# Mutating a nanobody against a ChsH2 OB-fold protein

The target is a ChsH2 C-terminal OB-fold domain-containing protein from Pseudomonadota.

Target sequence: MENAKKSPLGVYNEHLQRGELAYQFSPEAGQPVFYPRVICPYTGSENLEWRISKGLGTVHATTVVHPAQGEPYNVCLVDLDEGFRLMSRVEDMDPMAVKIGQRVRFRAHHPGGDEAPIPVFTALEG

Starting nanobody, numbered sequentially along the chain: EVQLVESGGGLVQAGGSLRLSCVASGIDIEYNMMAWYRQPPGNERDWVATIHGGMAISADSVKGRFTVSRDNAKNTLYLQMNSLEPEDTATYYCWDEDFKIWGQGTLVTVSS

In silico complex, binder last:
Amino acid sequence: MENAKKSPLGVYNEHLQRGELAYQFSPEAGQPVFYPRVICPYTGSENLEWRISKGLGTVHATTVVHPAQGEPYNVCLVDLDEGFRLMSRVEDMDPMAVKIGQRVRFRAHHPGGDEAPIPVFTALEG
Amino acid sequence: EVQLVESGGGLVQAGGSLRLSCVASGIDIEYNMMAWYRQPPGNERDWVATIHGGMAISADSVKGRFTVSRDNAKNTLYLQMNSLEPEDTATYYCWDEDFKIWGQGTLVTVSS
């Protein structure tokens, strides 16, 4: 049998290509683990399981970046309902209107070419 | 044992600068999502800044004045605070999102 084991980041990116936000879970710690890794930060073991987020979250922190060229854009920390946090952005709305506590939904963004997909978020209704 | 220990707080006049340090032991912080929070007297803990990978962001209230950075060789997270205002008075806490641990905090008092 071939030992062509994908790296944790490779697994994560394959899920993003399919429009899925994968994360790891430590059954020993009872906690999600994010960003993709081999070793559980709580236990030091390799016992980590892959799971798929439902993609719903809440903005924990938000700011507007004003680049030297181009339009201002949002950068935020999003708490996924499964209990992990990631740095991302909210798209398809005024970046200055993004608020702490806002409910959001994951979307995979495909930059094109050879670039890997990245997670982004859009507002949930209301 | 995993610990985060903040230092560098103190009394400073408005317009002054301070550099806070957070020394980590028992873990390497190089690839972790690391953050600074602050708790003003009588208030809840507020997000100040986060660094993850090559990206650093800060709250709008401190943008342009505060900079988060880290020195991987010293396993230390920094918060450079410039142009301090009395409203920046708070206990500042280091946070490691990956391990879900807080430091003990370091008090910053900005006098007018």

All structures and binding outcomes here are computed predictions, untested by experiment.

## Variant 1

Binder Met33 rests against target Arg85 and Leu86, and binder Asp98 forms a salt bridge with target Arg37. Do p.Met33Trp and p.Asp98Trp bring a gain, a loss or no change?

A large predicted loss. No reliable complex emerges; two bulky rings may crowd the interface.

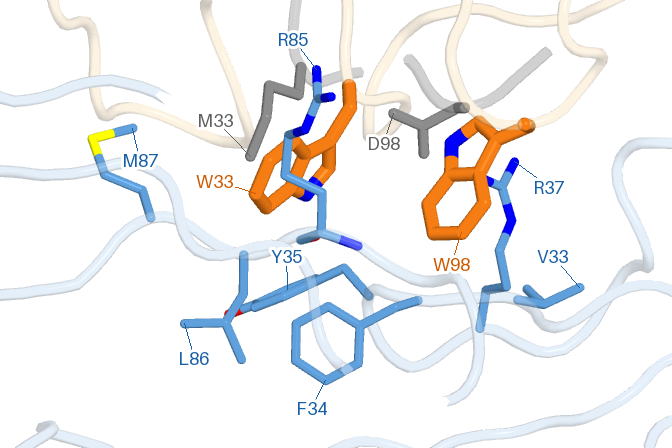
Mutations p.Met33Trp and p.Asp98Trp (old side chains gray, new orange) near target Arg37, Arg85 and Leu86 (blue). Here and below, any dashes link polar atoms that lie close in one sampled model; a bond that most other predictions lack is treated as absent in the text.

## Variant 2

Binder Asn32 grazes target Arg37, binder Ile57 lies on target Thr63, Val75 and Met87, and binder Glu97 pairs with target Arg85. Are p.Asn32His, p.Ile57Leu and p.Glu97Leu expected to increase affinity?

No; a steep decrease is expected. The binder's placement becomes uncertain, perhaps because position 57 changes shape and position 97 loses its polar group.

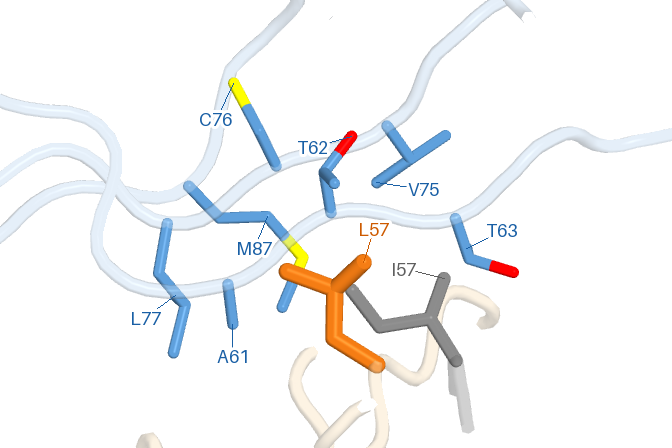
Mutation p.Ile57Leu near target Thr63, Val75 and Met87.

## Variant 3

Binder Asn32 skims target Arg37, and the backbone of binder Ser58 hydrogen-bonds to target Thr63. Do p.Asn32Ser and p.Ser58Asp reduce binding?

Yes, they reduce predicted binding. Ser32 has no lasting contact and Asp58 only brushes Thr63, so the missing backbone bond may contribute.

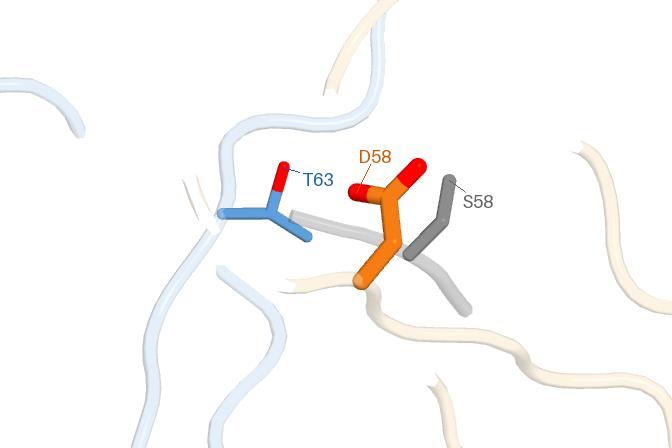
Mutation p.Ser58Asp beside target Thr63.

## Variant 4

Binder Ser58, Asp98 and Phe99 meet target Thr63, Arg37 and Pro41, respectively. Do p.Ser58Ile, p.Asp98Thr and p.Phe99Ile make the binder stickier?

Yes, it is predicted to be stickier, and this becomes the baseline. Ile58 keeps the backbone bond and Ile99 stays on Pro41. Thr98 trades the salt bridge for glancing contacts with target Phe34, Arg37, Pro41 and Tyr42, while binder Asn32 gains a hydrogen bond to Arg37. Compact, branched side chains may suit this target loop, though no mutation is tested alone.

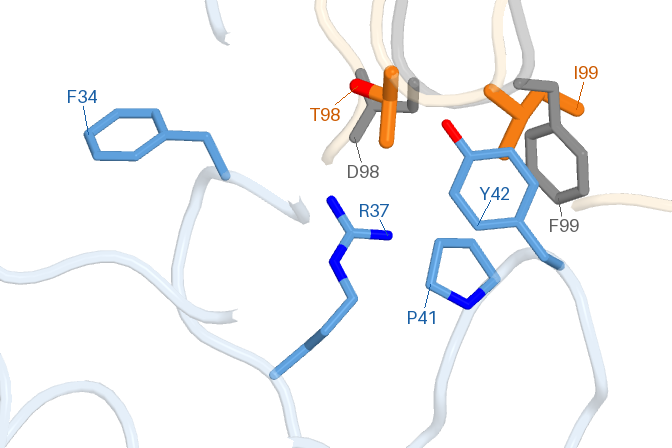
Mutations p.Asp98Thr and p.Phe99Ile near target Arg37, Pro41 and Tyr42.

## Variant 5

Binder Trp95 just reaches target Arg85, and binder Ile99 sits on target Pro41. Do p.Trp95Gln and p.Ile99Trp enhance affinity over the baseline?

No, modelled affinity is greatly diminished. Gln95 makes no persistent contact, Trp99 still meets Pro41, and binder His52 loses its contact with target Tyr35. Redistributing bulk may shift the binder's loops.

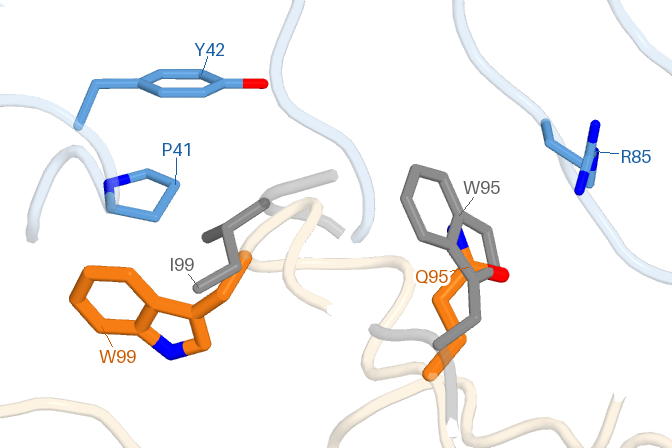
Mutations p.Trp95Gln and p.Ile99Trp near target Pro41, Tyr42 and Arg85.

## Variant 6

Binder Tyr31 brushes target Tyr35 and Arg37. Binder Thr50 and Ile57 share target Leu77 and Met87, with Ile57 also covering target Thr63 and Val75. Gain, loss or no change from p.Tyr31Gln, p.Thr50Lys and p.Ile57Leu?

A heavy computed loss. Gln31 settles on Tyr35, and Leu57 leaves Met87 while adding target Ala61 and Thr62. Lys50 keeps Leu77 but brings positive charge near target Arg85. Repulsion may explain why binder Tyr37 loses its hydrogen bonds to target His60 and Arg85.

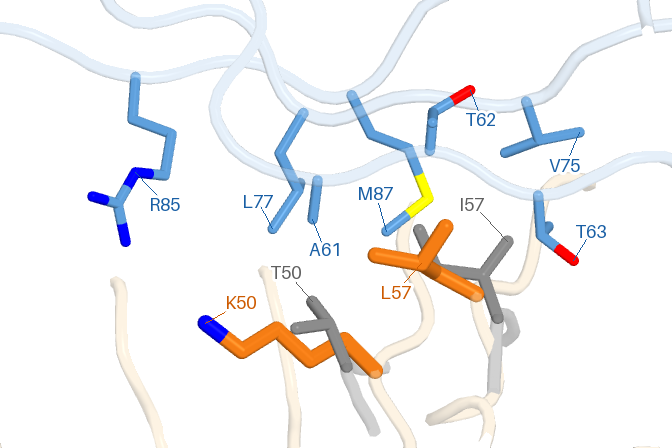
Mutations p.Thr50Lys and p.Ile57Leu near target Thr63, Leu77 and Arg85.

## Variant 7

Binder Thr50 and Ile57 cover the target patch around Leu77 and Met87, while binder His52 leans on target Tyr35. Are p.Thr50Asp, p.His52Asn and p.Ile57Glu expected to raise affinity?

No; a sharp decrease is expected, with no dependable binding arrangement. Burying two carboxylates against a hydrophobic patch is probably costly.

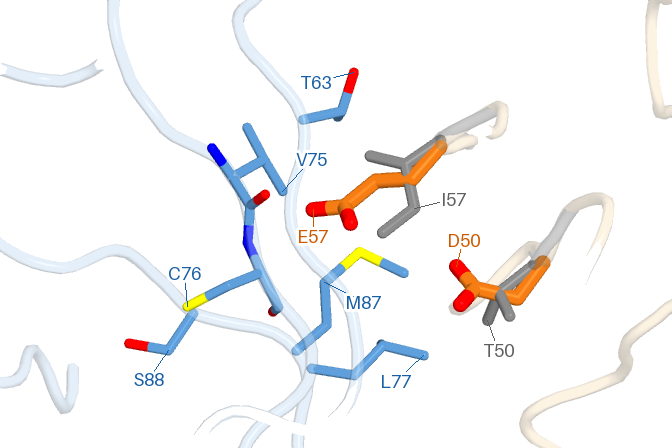
Mutations p.Thr50Asp and p.Ile57Glu, overlaid on the baseline pose, near target Val75, Leu77 and Met87.

## Variant 8

Binder Ile27 has no stable target contact, and binder Glu97 forms a salt bridge with target Arg85. Do p.Ile27Val and p.Glu97Gln reduce binding?

No, they increase predicted binding, and both enter the baseline. Val27 likewise lacks stable contact, while Gln97 lies against Arg85 and hydrogen-bonds to it. A neutral amide may be easier to shield from water than a carboxylate, although Val27 could also contribute indirectly.

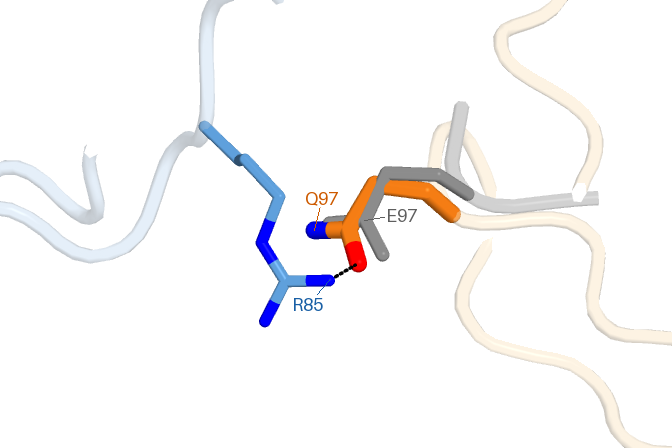
Mutation p.Glu97Gln beside target Arg85.

## Variant 9

Binder Thr50 touches target Leu77, binder Ile57 spans the hydrophobic patch, and binder Trp95 grazes target Arg85. Do p.Thr50Met, p.Ile57His and p.Trp95Glu make the binder stickier?

No, it is modelled as far less sticky and cannot be placed reliably. Polar histidine may suit the patch poorly, and methionine may overfill position 50.

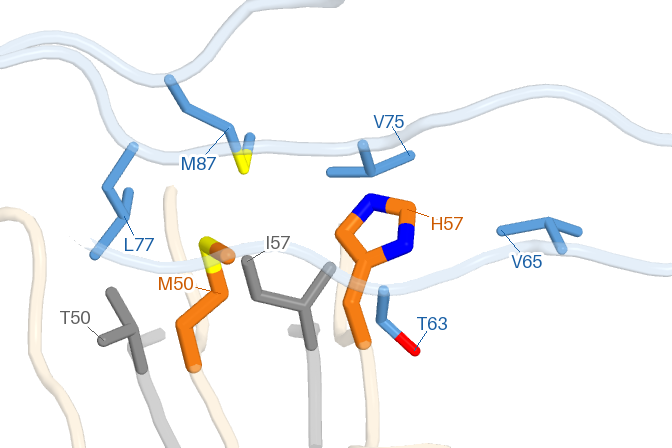
Mutations p.Thr50Met and p.Ile57His near target Val75, Leu77 and Met87.

## Variant 10

Binder Ile57 covers target Thr63, Val75, Leu77 and Met87; binder Ile99 covers target Pro41 and Tyr42. Does the variant with p.Ile57Thr and p.Ile99Leu show enhanced affinity?

No, predicted affinity is much diminished, without a convincing complex. Threonine offers less nonpolar surface and leucine branches differently, either of which could loosen the fit.

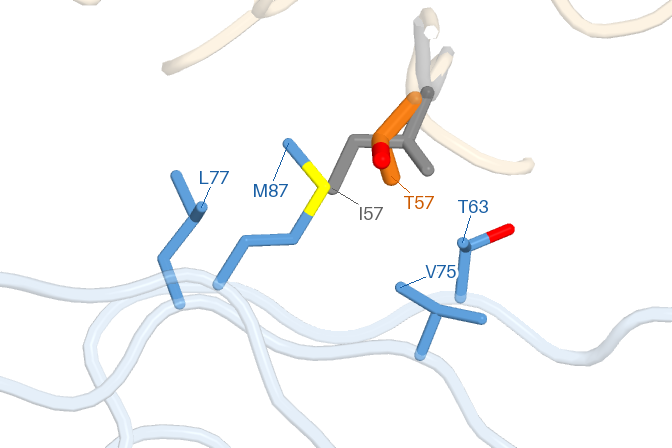
Mutation p.Ile57Thr, overlaid on the baseline pose, near target Val75, Leu77 and Met87.

## Variant 11

Binder Met33 contacts target Leu77, Arg85 and Leu86, binder Met55 contacts target Val75 and Met87, and binder Trp95 skims Arg85. Gain, loss or no change from p.Met33Val, p.Met55Ile and p.Trp95Glu?

A large predicted loss. The docking is unresolved; the branched replacements may lack methionine's reach and flexibility.

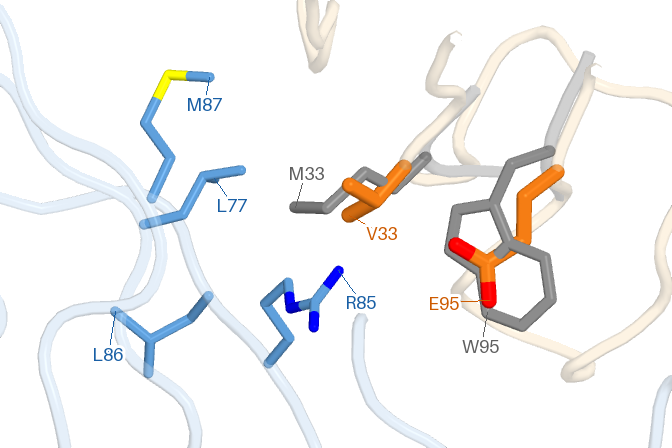
Mutations p.Met33Val and p.Trp95Glu near target Leu77, Arg85 and Leu86.

## Variant 12

Binder Met33 and Ile57 both press against target Leu77 and its neighbors. Are p.Met33Trp and p.Ile57Leu expected to increase affinity?

No; a large decrease is expected, and no trustworthy complex results. Both replacements are hydrophobic, suggesting that size and shape matter here too.

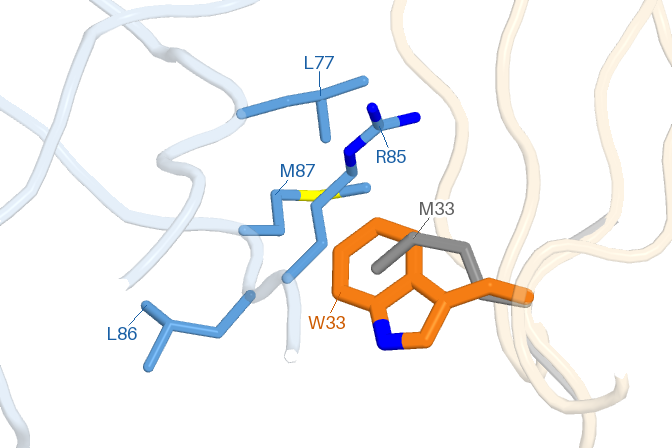
Mutation p.Met33Trp, overlaid on the baseline pose, near target Leu77, Arg85 and Leu86.

## Variant 13

The backbone of binder Tyr31 hydrogen-bonds to target Arg37, and binder Thr50 rests on target Leu77. Do p.Tyr31Asp and p.Thr50Met reduce binding?

Yes, computed binding falls sharply and the binder's position is uncertain. Methionine may again be too long, although Asp31 could share responsibility.

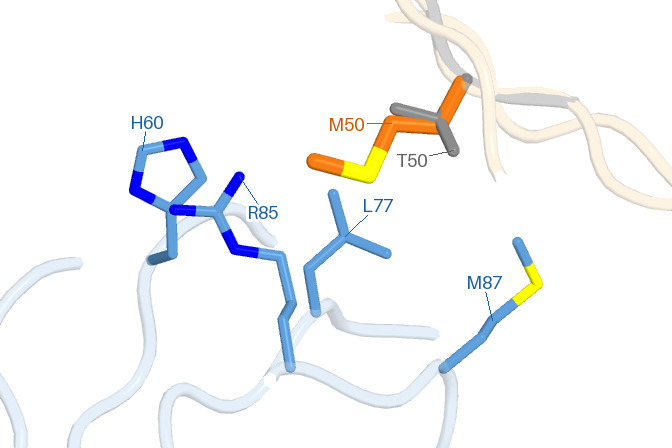
Mutation p.Thr50Met, overlaid on the baseline pose, near target His60, Leu77 and Arg85.

## Variant 14

Binder Tyr31 has its backbone bond to target Arg37, and binder Ile57 reaches target Thr63, Val75, Leu77 and Met87. Do p.Tyr31Thr and p.Ile57Val make the binder stickier?

No, it is predicted to be much less sticky. Thr31 keeps the backbone bond and adds a side-chain bond to Arg37, but Val57 no longer reaches Leu77. The lost packing may outweigh the added hydrogen bond.

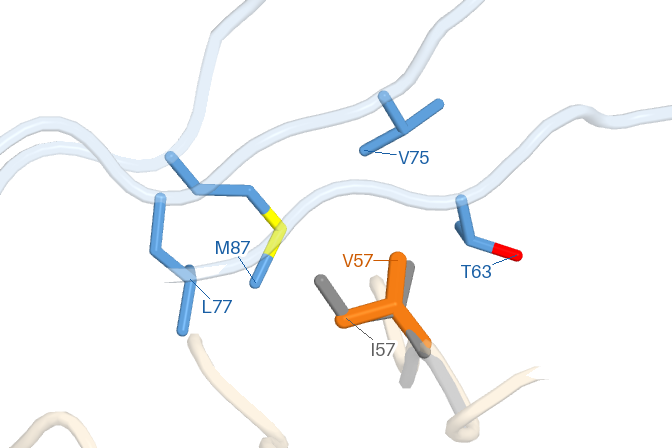
Mutation p.Ile57Val near target Thr63, Val75, Leu77 and Met87.

## Variant 15

Binder Thr98 and Ile99 both lie on target Pro41; Thr98 also bonds through its backbone to target Tyr42, which Ile99 touches. Do p.Thr98Asn and p.Ile99Ala enhance affinity over the baseline?

No, modelled affinity is severely diminished. No clear binding mode remains, possibly because too little nonpolar surface is left to hold this target loop.

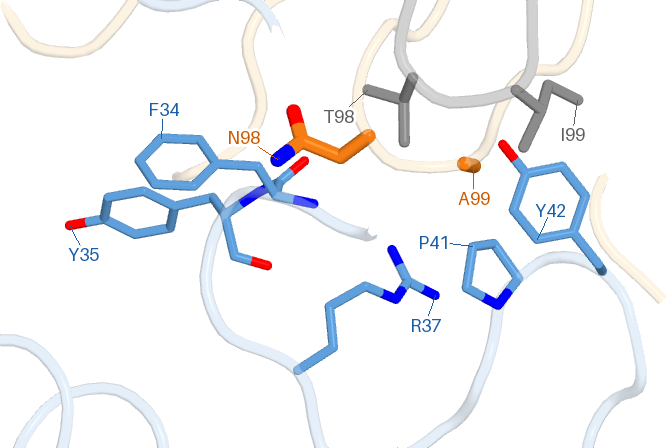
Mutations p.Thr98Asn and p.Ile99Ala near target Pro41 and Tyr42.

## Variant 16

Binder Asn32 and Gln97 hydrogen-bond to target Arg37 and Arg85, respectively. Gain, loss or no change from p.Asn32Glu and p.Gln97Glu?

A large computed loss. Both glutamates form salt bridges with those arginines, and binder Ile57 adds target Thr62 and Cys76. However, binder Tyr37 and Asp60 lose packing against target His60 and Thr63, respectively, and binder Lys100 loses its bond to target Gly83. The charge pairs may come at the expense of the surrounding fit.

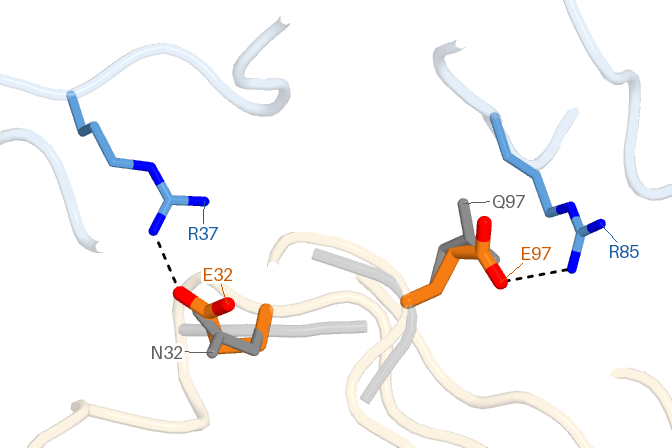
Mutations p.Asn32Glu and p.Gln97Glu near target Arg37 and Arg85.

## Variant 17

Binder Gln97 engages target Arg85, binder Thr98 meets target Pro41 and Tyr42, and binder Lys100 hydrogen-bonds to target Gln31 and the Gly83 backbone. Are p.Gln97Glu, p.Thr98Asp and p.Lys100Arg expected to raise affinity?

No; a decrease is expected. Arg100 preserves lysine's bonds, and the starting salt bridges to target Arg85 and Arg37 return. Yet binder Asn32 loses Arg37, and binder Met33 loses target Leu77 and Arg85. The acids may draw the arginines away from other partners.

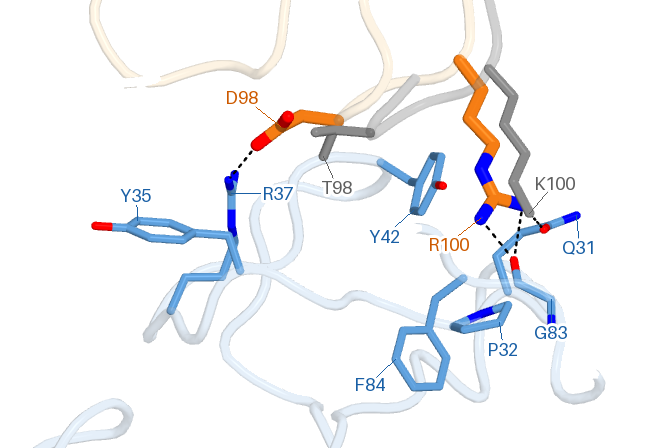
Mutations p.Thr98Asp and p.Lys100Arg near target Gln31, Arg37, Tyr42 and Gly83.

## Variant 18

Binder Thr50, Ile58 and Gln97 contact target Leu77, Thr63 and Arg85, respectively. Do p.Thr50Glu, p.Ile58Ser and p.Gln97Tyr reduce binding?

Yes, predicted binding drops steeply, leaving no credible complex. Serine makes the backbone bond in the starting design, so charge at 50 or bulk at 97 seems the likelier cause.

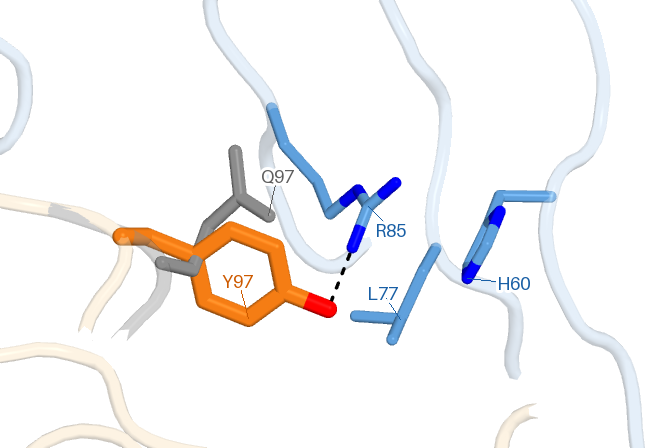
Mutation p.Gln97Tyr near target His60, Leu77 and Arg85.

## Variant 19

Binder Met33 rests on target Leu77, Arg85 and Leu86, binder His52 on target Tyr35, and binder Ile99 on target Pro41 and Tyr42. Do p.Met33Gln, p.His52Ile and p.Ile99Met enhance affinity over the baseline?

No, computed affinity is greatly diminished. Gln33 exchanges packing for a hydrogen bond to the Arg85 backbone, Ile52 meets target Met87 instead of Tyr35, and Met99 keeps the same partners. The packing lost at 33 and 52 is a plausible cause.

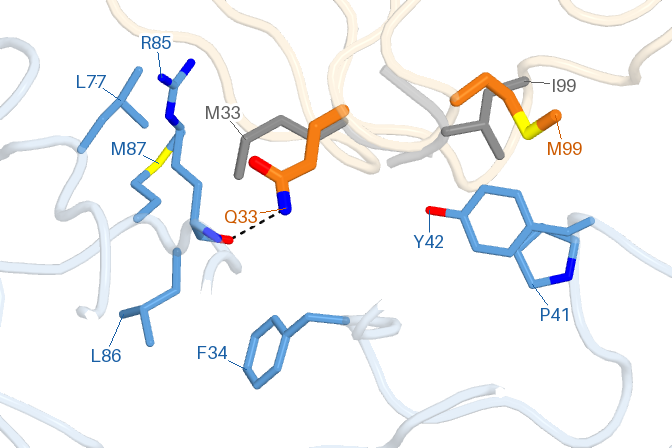
Mutations p.Met33Gln and p.Ile99Met near target Pro41, Tyr42, Leu77 and Arg85.

## What the predictions favor

Variant 8 is the best overall and is predicted to bind far better than the start. It carries p.Ile27Val, p.Ser58Ile, p.Glu97Gln, p.Asp98Thr and p.Phe99Ile.

Final sequence: EVQLVESGGGLVQAGGSLRLSCVASGVDIEYNMMAWYRQPPGNERDWVATIHGGMAIIADSVKGRFTVSRDNAKNTLYLQMNSLEPEDTATYYCWDQTIKIWGQGTLVTVSS

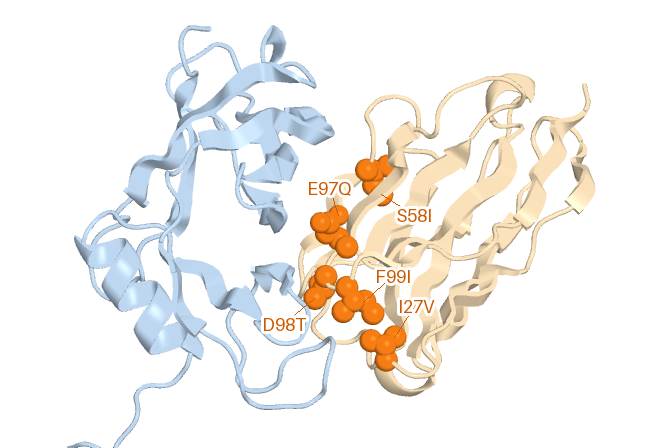
The final complex, with the target pale blue, the binder pale orange and side chains changed from the start as orange spheres.

Because every variant combines mutations, preferences at single positions are inferences.

On the target's hydrophobic patch of Val75, Leu77 and Met87, the predictions favor a closely matched binder surface: flexible Met33 and Met55, aromatic Trp47, small Thr50 and branched Ile57. Every variant replacing Ile57 fares far worse, even with leucine or valine. Against target Pro41 and Tyr42, they favor binder Thr98 and Ile99.

At target Arg37 and Arg85, they favor neutral hydrogen-bonding partners, binder Asn32 and Gln97. The favored interface also keeps binder Tyr37 bonded to target His60 and Arg85, binder His52 on target Tyr35, and binder Lys100 bonded to target Gln31 and Gly83. Target Thr63 is held by binder Asp60, Lys63 and the Ile58 backbone.

The predictions argue against charge or extra bulk at binder position 50, reshaping the side chains at 33, 57 and 99, and placing acids at 32, 97 or 98 simply because a target arginine is nearby.